# Editing a nanobody against a MalT-like TPR protein

The target is a MalT-like TPR region domain-containing protein from Pseudomonadaceae, possibly a single domain of it.

Target sequence: MPDTREKTRPLALARQQIARLNPCHEDNYYLANGLLAWSGAVEDSNRILQAALECRFWDEVPLFLHAINLVIFQHDRLGAAHRLEAAARRVQDNASALHKMAIVLRSESIGDTRLALDYLIGQRDSAREAGLRNMLEKRITRLHGLQTLRDAQSRYESRHGPLQRLQQLVEHGLLERLPHDPLHLGYQLSDDRIVLNTLELPPMEQRP

Starting nanobody, numbered sequentially along the chain: EVQLVESGGGLVQAGGSLRLSCVASGIFLAILVMAWYRQPPGNERDWVATIGELRPKYADSVKGRFTVSRDNAKNTLYLQMNSLEPEDTATYYCWDLFLRIWGQGTLVTVSS

The predicted pose of the binder on its target:
């Protein structure tokens, strides 16, 4: 049976043509993104989204869709955070949710755990909304757990050689127990370094 | 506070059906990329289904039996499970791509 790209190609081409003729079209950018980005043509989709956000200067949705594309297909969390922040400036009723998403993506784009903690603590200390503060507390606790694990890993490896499993830190007395992750994703050893567990979507179909 | 709450689990016989719900609060569900995962007893979490802008995607083990949908007016994600098998026994979670959160989960037990 033909794959999804073959069935949607005529519709995707039509959406690109509509975008050239009318970048302000209220539905086209949304439909085009579904057909292009999710079928392996993310750059074509982002061009349509860029034209739409410029024409539809009041509309946050093209920016939000661009942020999704940056996270899922292009692995650019900081770029996505910038798009979400721009989207938040276009609305009032959804601005808080978009801001929370941007904070999450920025914190994840920071490779140094100490700097990520400093960022999250700063956001918590200035937060007035209880829901935002609670979200930040969980992420701060999660990163403190990571620090605890990495400090224990360093002590373990100075005496025992490379760490093979997280449980060895408990078995050899470096920790009484593994830290609890308030997001319930946990921690893992990847390429000889302890990292946060994440849930990833299965690989999306790619163009050859 | 952003929360996801799964419900609708229970005990069902093989061949039966269940509909799970995931209600979001503190966030709009409308254009989010959401997923269902399941954790069988004593095992790691497995991906079940994803819904975004495009048609839903399914794990091979559930394709044709499970259907994911969303009702934006109720801010709710659904998983319709048909032709249930004992290996579908698990705690089911809904999950958000951006915030990387899930709820408490809802237990589905499929008896022979």

All structures and binding effects described here were predicted by computation, and none was measured in a laboratory.

## Round 1: Val33 to Leu and Leu99 to Trp

The nanobody's Val33, in CDR1, lay against target Trp38, Ile68 and Ile72. Its Leu99, in CDR3, touched target Lys100 and Met101 and made a backbone hydrogen bond to Arg139. Enlarging both was predicted to leave binding about the same, so the starting design remained the current lead.

The nanobody shifted. Leu33 lost target Ile68, while Trp99 reached target Phe64 and Ala97 but gave up Lys100 and the hydrogen bond. Contacts with the target's Glu200 to Pro202 stretch also disappeared, so gains and losses probably cancelled.

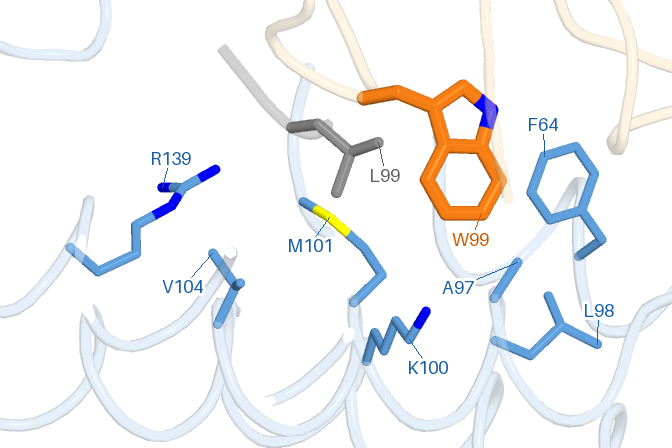
Leu99 to Trp near target Phe64, Ala97, Met101 and Arg139, with the old side chain gray, the new one orange and target residues blue. Here and below, any dashes link polar atoms that lie close in one sampled model; the text follows the consensus of the predictions, so the two can differ.

## Round 2: Phe28 to Thr and Glu53 to Gly

Phe28 in CDR1 rested on target Asn94. Glu53 in CDR2 touched target Tyr30 and Leu65 and hydrogen-bonded to Asn33 and the Gly34 backbone. With both replaced, the modelled interface improved, and this design became the current lead.

Thr28 hydrogen-bonded to target Asn94 through both backbone and side chain, a plausible gain against an amide. Gly53 only grazed the target, but neighbouring Leu54 gained contact with target Leu31. Removing a charge from a largely nonpolar patch may also have helped, though the edits were not tested separately.

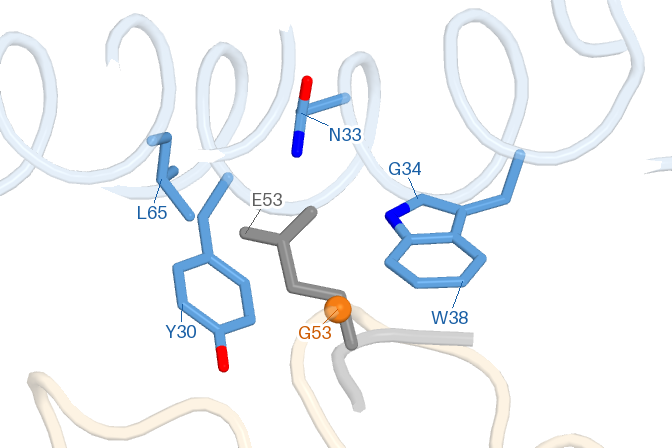
Glu53 to Gly beside target Tyr30, Asn33, Gly34, Trp38 and Leu65.

## Round 3: Ile31 to Thr and Arg55 to Asn

Ile31 in CDR1 touched target Phe64, Asn94 and Leu98, whereas Arg55 in CDR2 had no lasting contact. Predicted binding hardly changed, and neither edit was kept.

Thr31 retained only target Phe64, Asn55 found no partner, and Thr28 lost a hydrogen bond. New packing elsewhere, including the nanobody's Leu97 against target Val71, may have compensated.

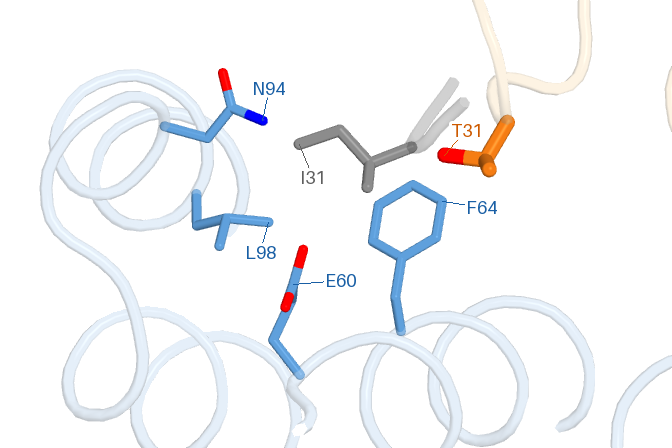
Ile31 to Thr with target Glu60, Phe64, Asn94 and Leu98.

## Round 4: Ile31 to Leu and Arg100 to Gln

Ile31 again started against target Phe64, Asn94 and Leu98. Arg100 in CDR3 formed a salt bridge with target Glu108 but also sat near the positively charged Arg77. The variant was expected to be a stronger binder and took over as the current lead.

Leu31 kept target Phe64 and Asn94, and Gln100 hydrogen-bonded to target Glu108 and Arg139. A neutral amide can both donate and accept hydrogen bonds, which probably suits a site containing both charges. Leucine's share of the gain is unknown.

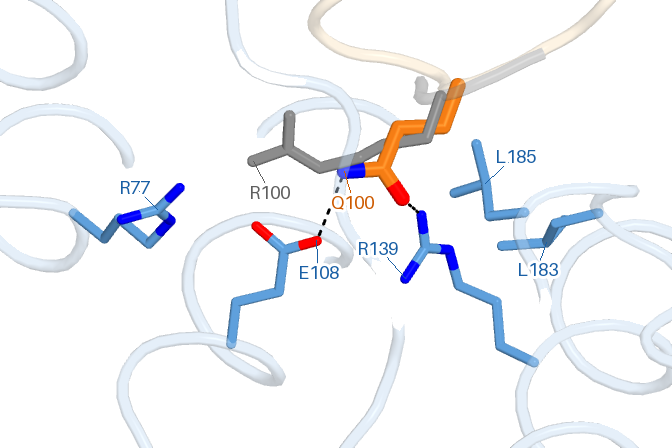
Arg100 to Gln among target Arg77, Glu108 and Arg139.

## Round 5: Leu32 to Gly and Gln100 to Lys

Leu32 in CDR1 only brushed target Phe64 and Met101, while Gln100 bonded to target Glu108 and Arg139. This pair was predicted to impair binding and was dropped.

Lys100 touched target Glu108 but lost the hydrogen bonds and put positive charge back near Arg77. Glycine may also have loosened CDR1, since Ile27 left target Ala97 and Thr28 lost its backbone bond to Asn94.

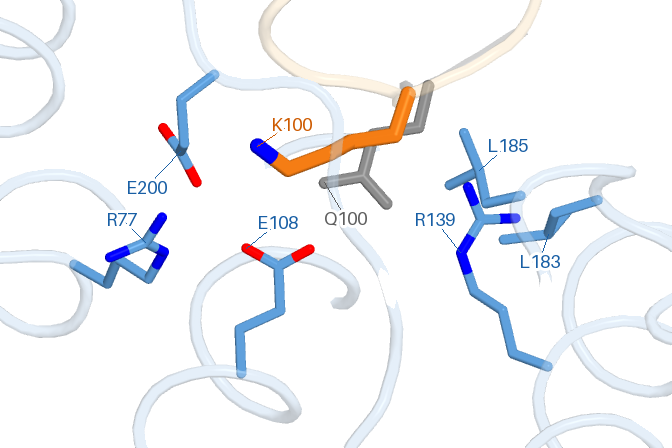
Gln100 to Lys near target Arg77, Glu108, Arg139 and Glu200.

## Round 6: Leu31 to Tyr and Gln100 to Asp

Leu31 sat against target Phe64 and Asn94, and Gln100 linked target Glu108 and Arg139. The modelled interface deteriorated sharply, leaving the current lead in place.

Asp100 lost both bonds and placed a negative charge beside target Glu108, so either charge seems to meet repulsion here. Tyr31 touched target Val61 and Phe64, and its bulk may explain why the nanobody's Phe98 lost Phe64. Thr28 also lost its backbone bond.

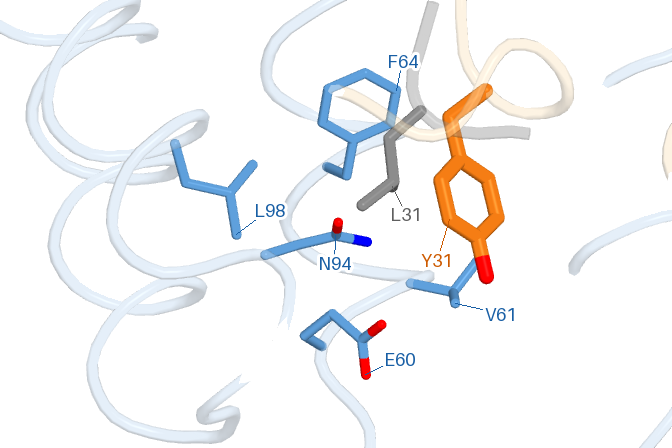
Leu31 to Tyr with target Glu60, Val61, Phe64 and Asn94.

## Round 7: Lys57 to Phe and Leu99 to Ile

Lys57 in CDR2 touched target Met204, and Leu99 lay on target Lys100 and Met101. A weaker binder was expected from these edits, and they were discarded.

Phe57 still touched target Met204, while Ile99 kept only Met101. Branching next to the backbone may fit position 99 less well, but this small contact change does not settle which edit was responsible.

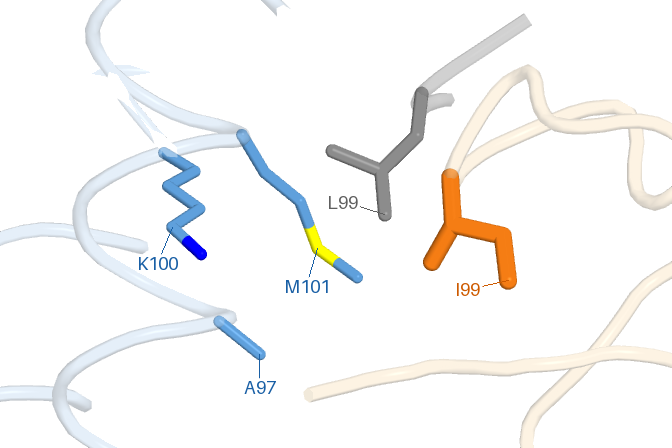
Leu99 to Ile beside target Ala97, Lys100 and Met101.

## Round 8: Gly53 to Asp and Phe98 to Tyr

Gly53 skimmed target Trp38. Phe98 in CDR3 occupied a hydrophobic pocket lined by target Phe64, Ile68, Val71 and Met101. Together the edits were predicted to impair binding severely, and both were rejected.

The nanobody moved, leaving Tyr98 outside the pocket, just grazing target Val104 and Arg139. The cost of burying a hydroxyl among nonpolar side chains is a likely cause. Asp53 made no lasting contact and may have added to the penalty.

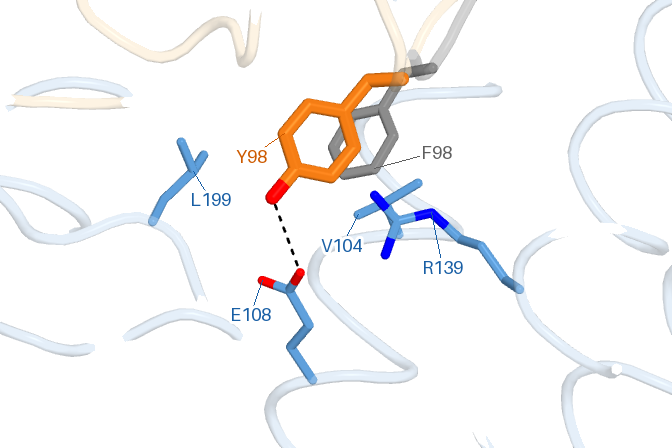
Phe98 to Tyr near target Val104, Glu108 and Arg139, with the old binder laid onto the new pose.

## Round 9: Leu32 to Phe and Lys57 to Tyr

Leu32 lightly touched target Phe64 and Met101, and Lys57 met target Met204. With aromatic rings at both positions, the modelled interface was about as good as before, and the current lead stayed.

In a shifted pose, Phe32 lay against target Tyr30, Trp38 and Leu65, and Tyr57 against Pro202. The nanobody's Leu31 lost target Phe64 and Asn94 as its Leu29 picked up Glu60 and Phe64. The rearrangement appears to have been an even trade.

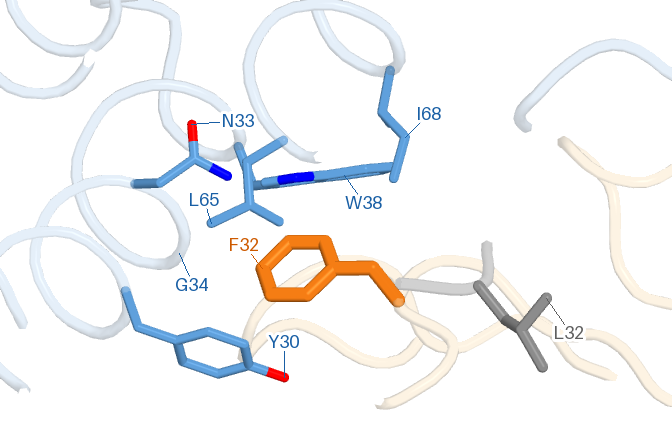
Leu32 to Phe near target Tyr30, Trp38 and Leu65, with the old binder laid onto the new pose.

## Round 10: Gly52 to Gln and Phe98 to Trp

Gly52 in CDR2 made glancing contact with target Trp38, and Phe98 sat in the pocket by target Phe64 and Met101. Predicted binding weakened, so neither edit was carried forward.

Gln52 packed against target Trp38, and Trp98 additionally reached target Ala67, Leu84 and Leu105. This wider contact does not explain the decline. Tryptophan may have crowded the pocket, or CDR2 may have needed glycine's flexibility.

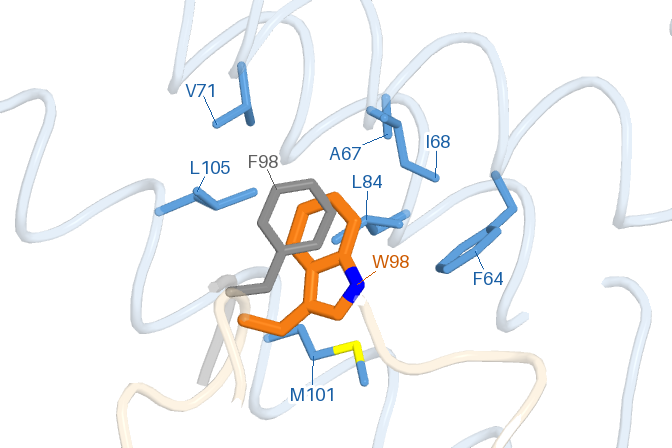
Phe98 to Trp among target Phe64, Ile68, Val71, Leu84, Met101 and Leu105.

## Round 11: Ile27 to Gln and Leu32 to Val

Ile27 in CDR1 covered target Ala97, while Leu32 had only slight contact with target Phe64 and Met101. The resulting design was expected to be a much weaker binder and was set aside.

Gln27 found no stable partner, and Val32 touched target Ile68 as the pose shifted. Thr28 lost its backbone bond, and Leu31 left target Phe64 and Asn94. Removing a hydrophobic anchor at 27, or shrinking residue 32, may have unseated CDR1.

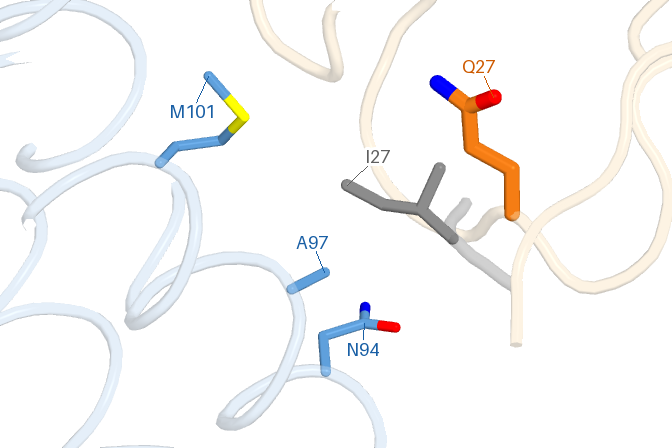
Ile27 to Gln beside target Asn94, Ala97 and Met101.

## Round 12: Leu54 to Ile and Phe98 to Leu

Leu54 in CDR2 rested on target Gly34 and Leu35, and Phe98 on target Phe64, Ile68, Val71 and Met101. These edits were predicted to improve binding, and both entered the current lead.

Ile54 kept the same partners, while Leu98 held the pocket and added target Leu105. The nanobody's Gly52 gained a backbone hydrogen bond to target Trp38, and its Leu31 reached Glu60. Flexible leucine may fit the pocket better than a rigid ring, although Ile54 could have helped by settling CDR2.

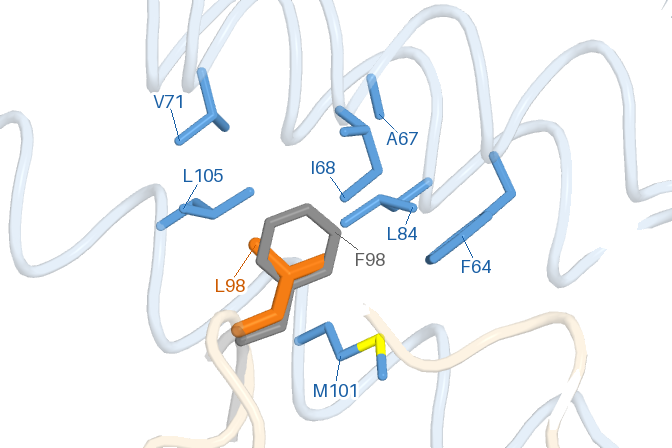
Phe98 to Leu among target Phe64, Ile68, Val71, Met101 and Leu105.

## Round 13: Arg55 to Leu and Lys57 to Arg

Neither of these CDR2 residues had a persistent target contact in the current lead. Replacing them made little difference to predicted binding, and the edits were not retained.

Leu55 brushed target Thr8, while Arg57 hydrogen-bonded to the backbone of target Trp38 and touched Met204. These contacts probably lie at the rim, where competition from water limits their value.

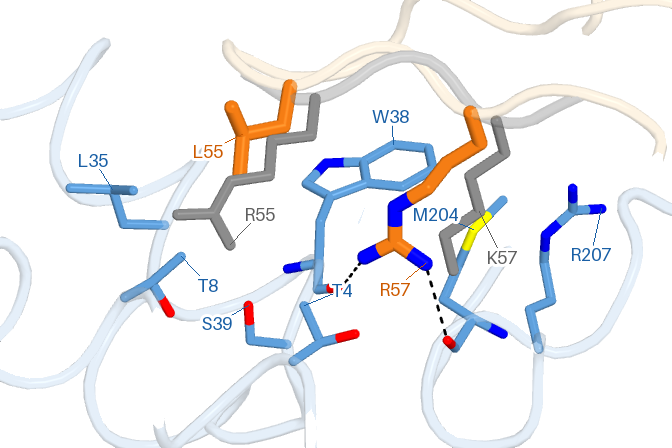
Arg55 to Leu and Lys57 to Arg near target Thr8, Trp38 and Met204.

## Round 14: Ile54 to Leu and Leu98 to Pro

Ile54 lay on target Gly34 and Leu35, and Leu98 filled the pocket from target Phe64 to Leu105. The modelled interface deteriorated greatly, and the current lead was unchanged.

Leu54 kept the same contacts, but Pro98 retained only target Ile68 and Met101, and Thr28 lost its bonds to Asn94. Since earlier leads carried Leu54, proline is the likelier cause: it underfills the pocket and constrains the backbone.

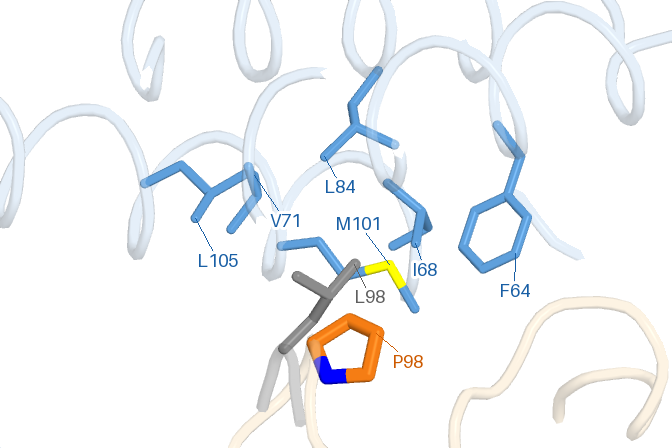
Leu98 to Pro with target Phe64, Ile68, Val71, Met101 and Leu105.

## Round 15: Val33 to Ala and Pro56 to Thr

Val33 touched target Ile68, while Pro56 in CDR2 had no regular partner. The variant was expected to be a weaker binder and was not adopted.

Ala33 still reached target Ile68, and Thr56 made no lasting contact. The nanobody's Arg55 gained hydrogen bonds to target Gly34 and Ser39, but Gly52 lost its bond to Trp38 and Ile54 lost Leu35. Proline may have held CDR2 in shape, and alanine's smaller surface may also have mattered.

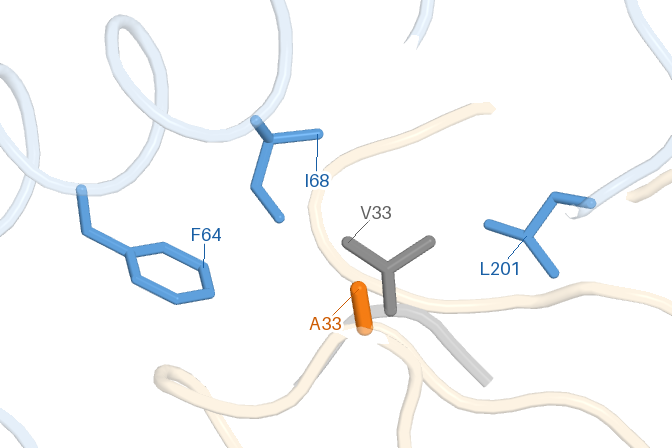
Val33 to Ala near target Phe64, Ile68 and Leu201.

## The final design

The best design came from round 12 and carried Phe28 to Thr, Ile31 to Leu, Glu53 to Gly, Leu54 to Ile, Phe98 to Leu and Arg100 to Gln. It was predicted to bind far better than the start, with a confidently modelled interface.

Final sequence: EVQLVESGGGLVQAGGSLRLSCVASGITLALLVMAWYRQPPGNERDWVATIGGIRPKYADSVKGRFTVSRDNAKNTLYLQMNSLEPEDTATYYCWDLLLQIWGQGTLVTVSS

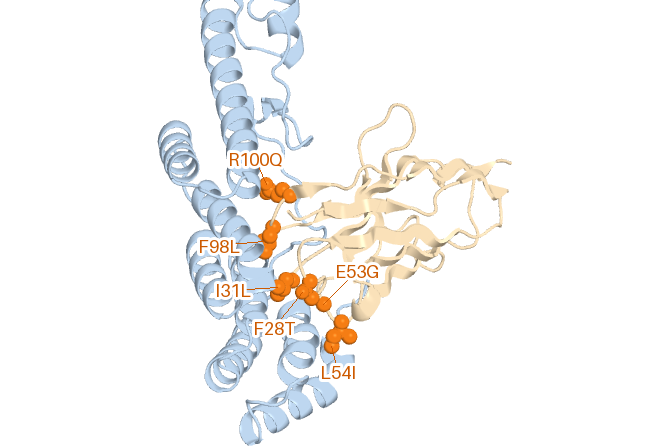
The final complex, with the target pale blue, the nanobody pale orange and side chains that differ from the start as orange spheres.

## What this target wants from a binder

The predictions favor a medium-sized nonpolar side chain, best leucine, at nanobody position 98, in the pocket of target Phe64, Ile68, Val71, Met101 and Leu105. Leu97 and Leu99 extend that hydrophobic surface. At position 100 they favor neutral glutamine, bonding to target Glu108 and Arg139.

In CDR1, the favored pattern is Thr28 bonding to target Asn94, with aliphatic residues at 27, 31 and 33 covering target Ala97, Phe64 and Ile68. In CDR2, it is glycine at 52 and 53, Ile54 against target Gly34 and Leu35, and Pro56. The nanobody's Tyr37, Trp47, Thr50, Trp95 and Trp102, never edited, pack against the target loops at His184 to Leu185 and Leu199 to Pro202.

The predictions argue against charge at 100, tyrosine, tryptophan or proline at 98, tyrosine at 31, glutamine at 27 and smaller residues at 32 or 33, while positions 55 and 57 offered little gain. Because edits came in pairs, each preference is an inference, but overall the models favored fit and matched polarity over sheer contact.